# Substitutions in a nanobody directed at a DUF6538 protein

The target is a DUF6538 domain-containing protein from Pacificimonas flava.

Target sequence: MPGPWPHPRSGMFYFRKAIPKDLRPWFEGRHEVKISLQTSDLELARARYAELDAECRQKLILAKSASSHT

Starting nanobody, numbered sequentially along the chain: QVQLVESGGGLVQPGRSLRLSCAASGYSLSLSQDAWYRQAPGKQRELVASIISTGSTNYADSVKGRFTISRDNGKNTVYLQMNSLKPEDTAVYYCNVDENEYWGQGTQVTVSS

All structures and effects on binding described here are a model's predictions, presumably reasonable but not measured.

Step 1. Here Q33R in CDR1 and N58Y in CDR2 are examined, with the starting nanobody as the reference. Gln33 grazes target Ile35, Ser36 and Gln38, and Asn58 grazes Gln38. Predicted binding is enhanced, and the variant becomes the reference. Arg33 packs and hydrogen-bonds against target Gln38, while Tyr58 stays marginal. Arginine's reach may explain the gain, though neither substitution is tested alone.

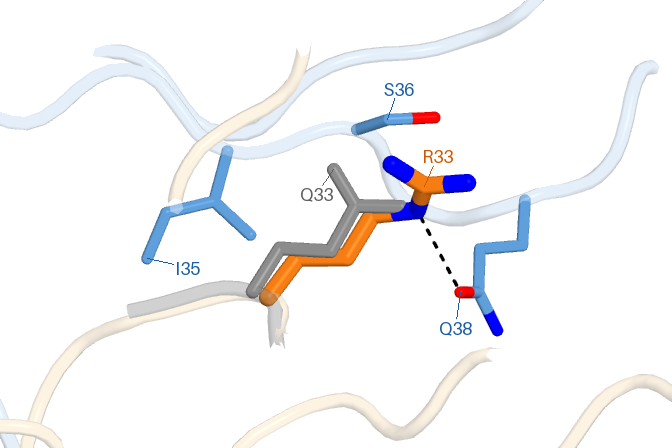
Q33R beside target Ile35, Ser36 and Gln38, with the old side chain gray, the new one orange and target residues blue. Dashes in these pictures mark polar contacts in a single prediction; the discussion ignores those that don't recur across predictions.

Step 2. The binder is modified through T57Y in CDR2 and D98E in CDR3. Thr57 lies at the fringe of target Gln38, and Asp98 forms a salt bridge with target Arg30. Predicted affinity falls sharply, so the reference stands. Glu98 keeps the bridge and Tyr57 adds little, but binder Arg33 and Ile52 lose some packing. The larger side chains may shift the binder's seating.

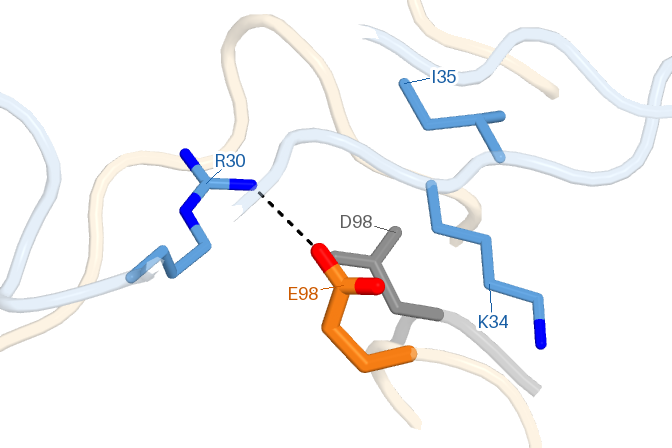
D98E with target Arg30, Lys34 and Ile35.

Step 3. S30H and S56W replace a CDR1 serine that skims target Glu55 and Lys59 and a CDR2 serine that packs and hydrogen-bonds against target Arg48. The result is a weaker predicted binder and is set aside. Trp56 rests on target Arg48 and hydrogen-bonds to Glu51 and, through backbone, Gln38. His30 remains peripheral, and binder Arg33 stops packing on Gln38. These mixed changes do not clearly explain the decline.

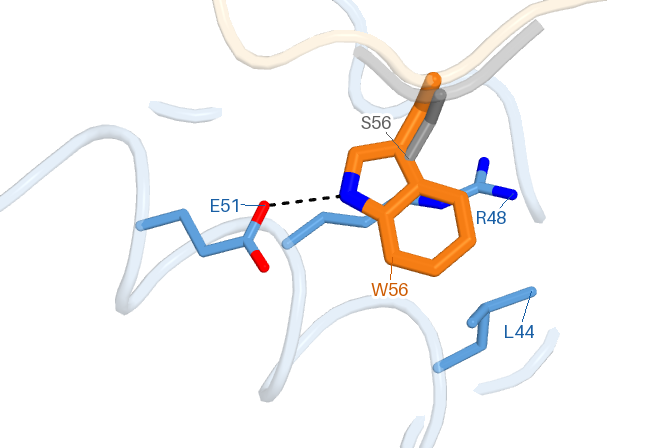
S56W with target Leu44, Arg48 and Glu51.

Step 4. Next come L31K and E99D. Leu31 of CDR1 lies against target Glu55, Cys56 and Lys59, with a backbone hydrogen bond to Arg30, while Glu99 of CDR3 packs and hydrogen-bonds against target Tyr14. The pair greatly weakens predicted affinity and is dropped. No reliable pose emerges. Lysine may be costly in a partly nonpolar site beside target Lys59, and aspartate has less reach than glutamate.

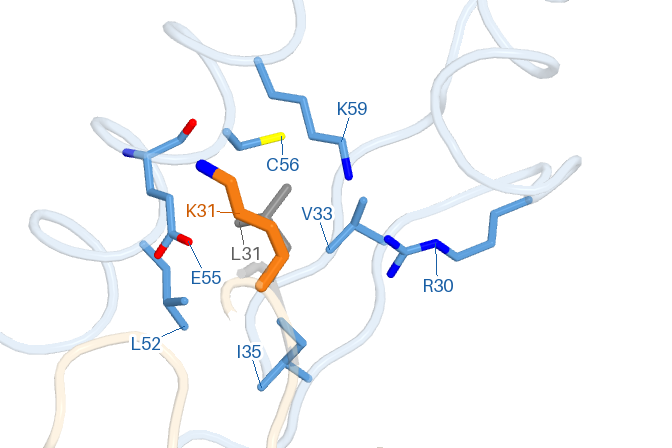
L31K, overlaid on the earlier pose, near target Arg30, Glu55, Cys56 and Lys59.

Step 5. S32Y and S56Q are examined together. Ser32 of CDR1 only brushes target Ile35, and Ser56 engages target Arg48. Modelled binding is greatly diminished, and the reference is kept. The variant cannot be placed with confidence. One possibility is that position 32, despite its sparse contacts, has no room for a ring.

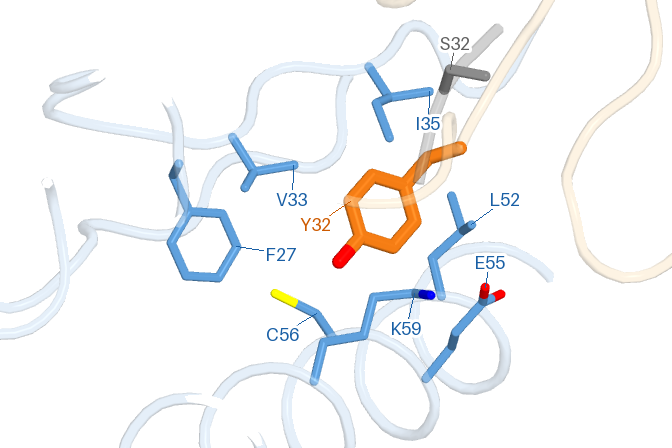
S32Y among target Phe27, Val33, Ile35 and Leu52.

Step 6. The binder now receives R33Q, T54L and S56T. Arg33 holds target Gln38, Thr54 of CDR2 sits against target Glu51 and Leu52, and Ser56 meets target Arg48. Expected affinity falls steeply, and none is retained. The pose is uncertain. Since the starting design tolerates Gln33, added bulk or branching against the target helix may contribute.

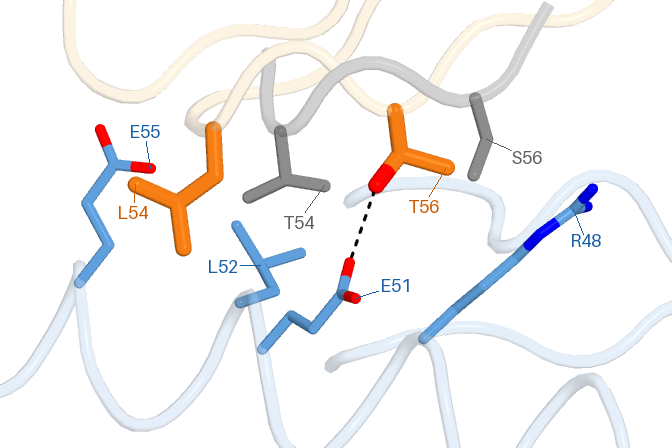
T54L and S56T with target Arg48, Glu51, Leu52 and Glu55.

Step 7. Swap in G26L and S32F, at CDR1 positions that lightly touch target Glu28 and Ile35 respectively, and the binder is predicted to end up much weaker. The reference stays. There is no dependable pose to inspect, but a second ring at position 32 is consistent with crowding. Losing glycine could also restrict the loop.

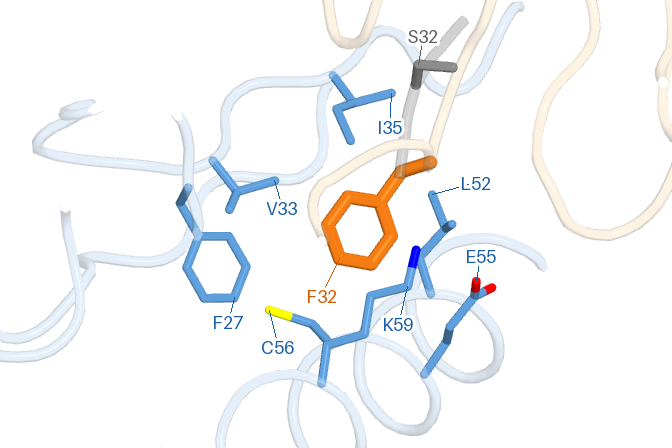
S32F among target Phe27, Val33, Ile35 and Leu52.

Step 8. G26L, Y27M and S32Q all fall in CDR1. Gly26 and Ser32 make only glancing contacts, whereas Tyr27 packs on target Glu28 and Arg30 and hydrogen-bonds to the latter. The set strongly weakens predicted affinity and is discarded. Binding geometry is unresolved. Every enlargement of Ser32, polar or aromatic, accompanies a large loss, though always alongside other substitutions.

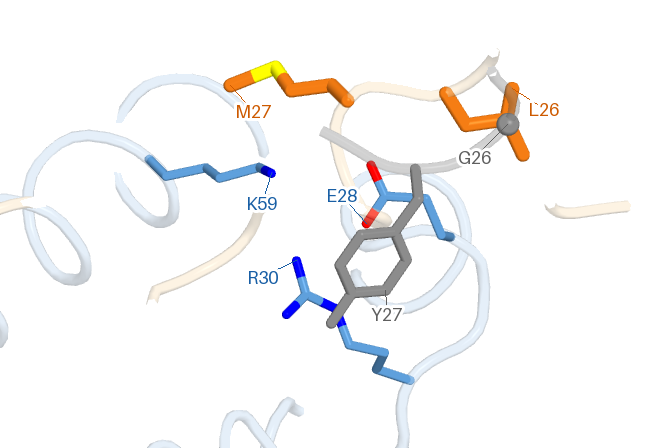
Y27M and G26L, overlaid on the earlier pose, with target Glu28, Arg30 and Lys59.

Step 9. Here G26R and S30P are examined. Gly26 borders target Glu28, and Ser30 borders target Glu55 and Lys59. Computed binding is diminished, leaving the reference in place. Pro30 packs on Glu55, but Arg26 forms no salt bridge with Glu28, and binder Tyr27 loses its hold on target Arg30. Removing a glycine and adding a proline may reshape CDR1 unfavorably.

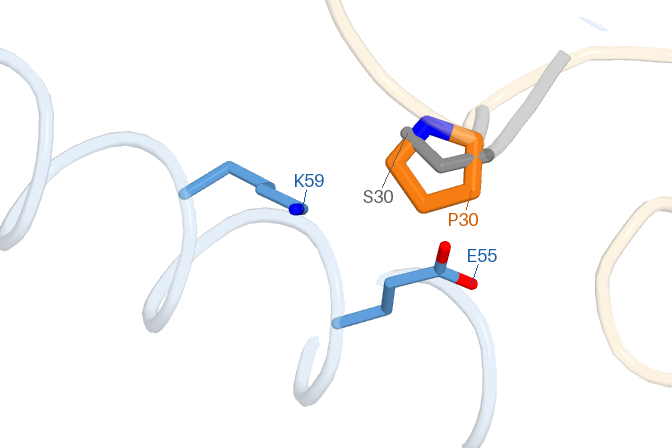
S30P with target Glu55 and Lys59.

Step 10. It is through I51T and E99Y that the binder is next modified. Ile51 of CDR2 scarcely meets target Gln38, and Glu99 hydrogen-bonds to target Tyr14. Predicted affinity drops heavily, and the pair is abandoned. With no trustworthy pose, the cause is open. Threonine may weaken the nanobody's own core, or position 99 may favor a long, flexible acid.

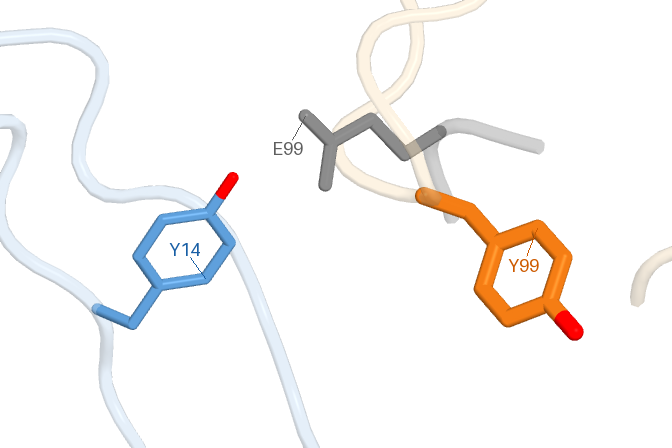
E99Y beside target Tyr14.

Step 11. L31V shortens the residue lying against target Glu55, Cys56 and Lys59, and S56Y enlarges the one facing target Arg48. The binder is predicted to end up stronger and becomes the reference. Val31 keeps that packing and adds target Leu52. Tyr56 spreads over target Arg48 and Glu51, hydrogen-bonding to Glu51 and, through backbone, Gln38. Binder Ser30 also gains a hydrogen bond to target Lys59. Compact valine may let CDR1 settle closer, although the credit is shared.

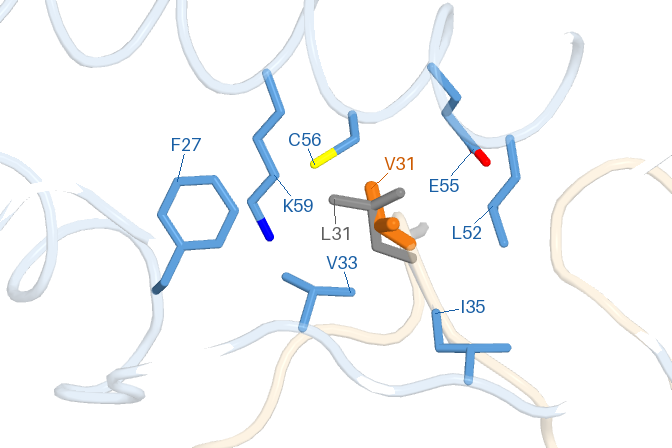
L31V with target Leu52, Glu55, Cys56 and Lys59.

Step 12. Consider Y56S, Y58N and D98G. Tyr56 covers target Arg48 and Glu51, Tyr58 brushes target Gln38, and Asp98 pairs with target Arg30. The trio leaves predicted affinity about as it is, and the reference is unchanged. Ser56 hydrogen-bonds to Arg48, Asn58 stays marginal and Gly98 has no steady partner. Binder Glu99 leaves target Tyr14. New contacts from binder Val31 and Thr54 may compensate, and the salt bridge appears dispensable.

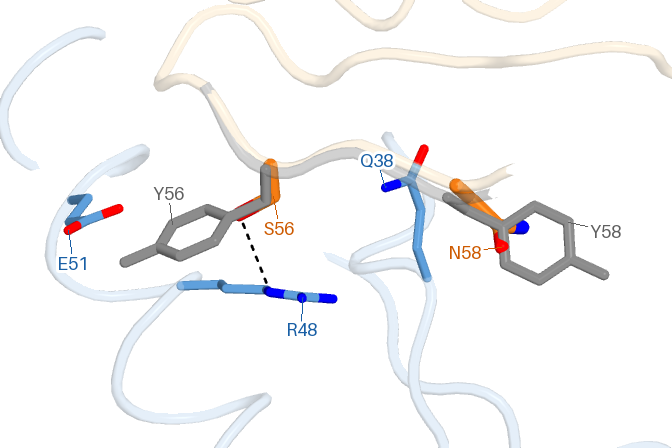
Y56S and Y58N with target Gln38, Arg48 and Glu51.

Step 13. Y27E, S28N and D98L are examined next. Tyr27 and Asp98 both engage target Arg30, while Ser28 of CDR1 hydrogen-bonds to target Lys59 and, through backbone, Glu28. Predicted binding is enhanced, and this variant becomes the reference. Glu27 and Asn28 make little contact, but Leu98 and framework Val2 pack on target Glu28. Binder Ser30 and Val31 gain backbone hydrogen bonds to target Arg30, while Glu99 leaves target Tyr14. The benefit may lie in this rearrangement around the target loop, which no single substitution can claim.

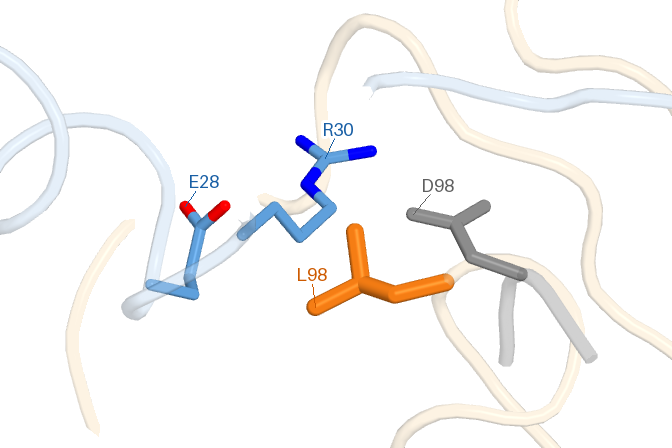
D98L, with the old binder overlaid on the new pose, beside target Glu28 and Arg30.

Step 14. The binder is modified through S30K, S53D and Y58V. Ser30 hydrogen-bonds to target Arg30 and Lys59, Ser53 of CDR2 hydrogen-bonds to target Glu55, and Tyr58 now rests on target Gln38. Modelled affinity falls a long way, so the reference holds. No convincing pose is found. Repulsion is plausible, since Lys30 would face target Lys59 and Asp53 would face Glu55.

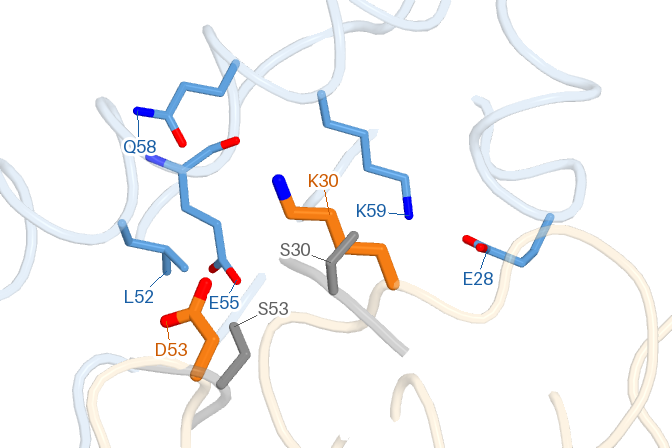
S30K and S53D, overlaid on the earlier pose, near target Glu28, Glu55 and Lys59.

Step 15. S30Y, I52S and E101H alter all three CDRs. Ser30 bonds to target Arg30 and Lys59, Ile52 packs on target Leu37, Gln38 and Leu52, and Glu101 lies against target Arg30. The result is a far weaker predicted binder and is not kept. Its placement is uncertain. Serine probably cannot replace isoleucine's nonpolar surface, tyrosine may crowd position 30, and histidine removes a negative charge beside an arginine.

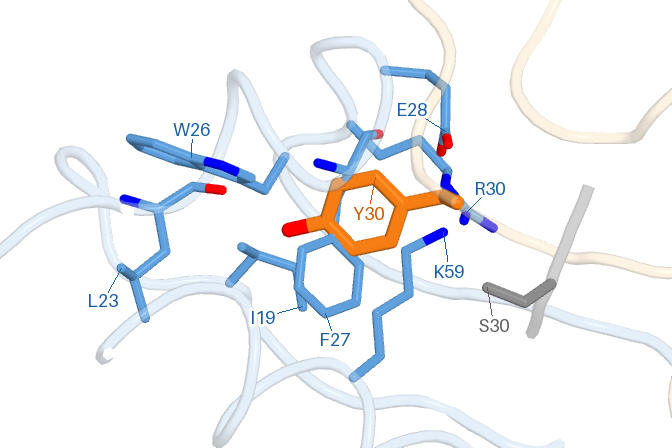
S30Y, overlaid on the earlier pose, near target Phe27, Glu28, Arg30 and Lys59.

Step 16. V31L and Y56S restore two starting residues. Val31 nestles among target Val33, Leu52, Glu55, Cys56 and Lys59, and Tyr56 covers target Arg48 and Glu51. The reversal weakens predicted affinity and is not adopted. Leu31 reaches target Phe27 but loses Leu52, Ser56 gives up Glu51, and binder Ser53 loses its bond to Glu55. Because Ser56 is tolerated alongside Val31 in step 12, leucine's extra bulk may be the larger factor.

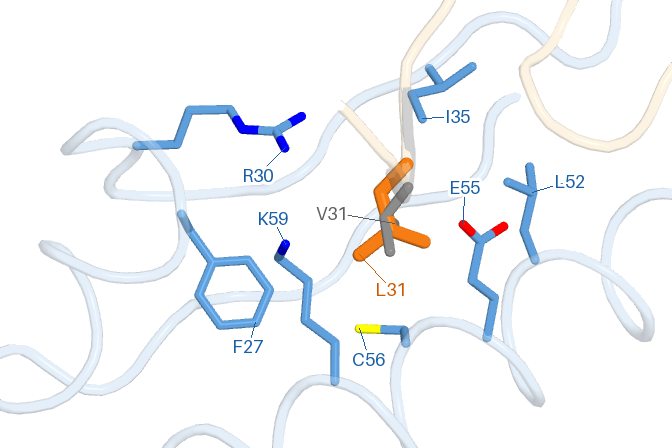
V31L with target Phe27, Leu52, Glu55, Cys56 and Lys59.

The best design is that of step 13, carrying Y27E, S28N, L31V, Q33R, S56Y, N58Y and D98L. It is predicted to bind far better than the starting nanobody, with a confidently modelled interface.

Final sequence: QVQLVESGGGLVQPGRSLRLSCAASGENLSVSRDAWYRQAPGKQRELVASIISTGYTYYADSVKGRFTISRDNGKNTVYLQMNSLKPEDTAVYYCNVLENEYWGQGTQVTVSS

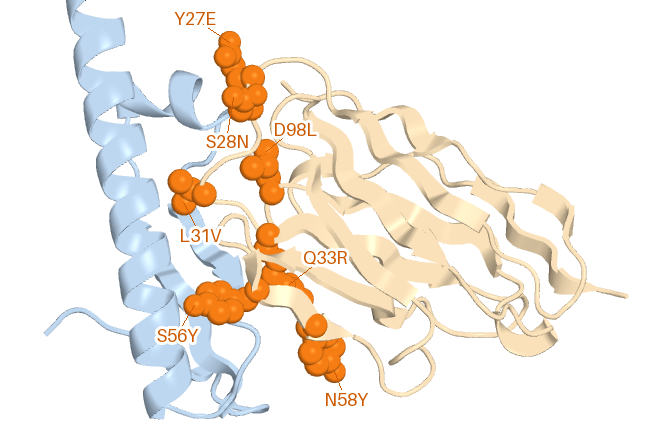
The final complex, with the target pale blue, the binder pale orange and side chains that differ from the start as orange spheres.

For this target, the predictions favor compact nonpolar side chains against the helix: valine at binder position 31, by target Leu52 and Cys56, and isoleucine at 52, between target Leu37 and Leu52. Small hydroxyl residues suit the helix's charged face, with binder Ser30 meeting Lys59, Ser53 meeting Glu55 and Thr54 resting on Glu51. Target Gln38 takes hydrogen bonds from binder Arg33 and Ser50, and tyrosine at 56 spans target Arg48 and Glu51. The target loop at Glu28 and Arg30 accepts backbone hydrogen bonds and packing from binder Leu98 and Glu101, without needing a salt bridge from position 98. Binder Glu99 ends up against the target strand at Ile35 and Ser36.

The predictions disfavor replacing Gly26, enlarging Ser30 or Ser32, stripping the nonpolar side chain from position 52, and placing like charges opposite target Glu55 or Lys59. Each preference is an inference from substitutions made in combination.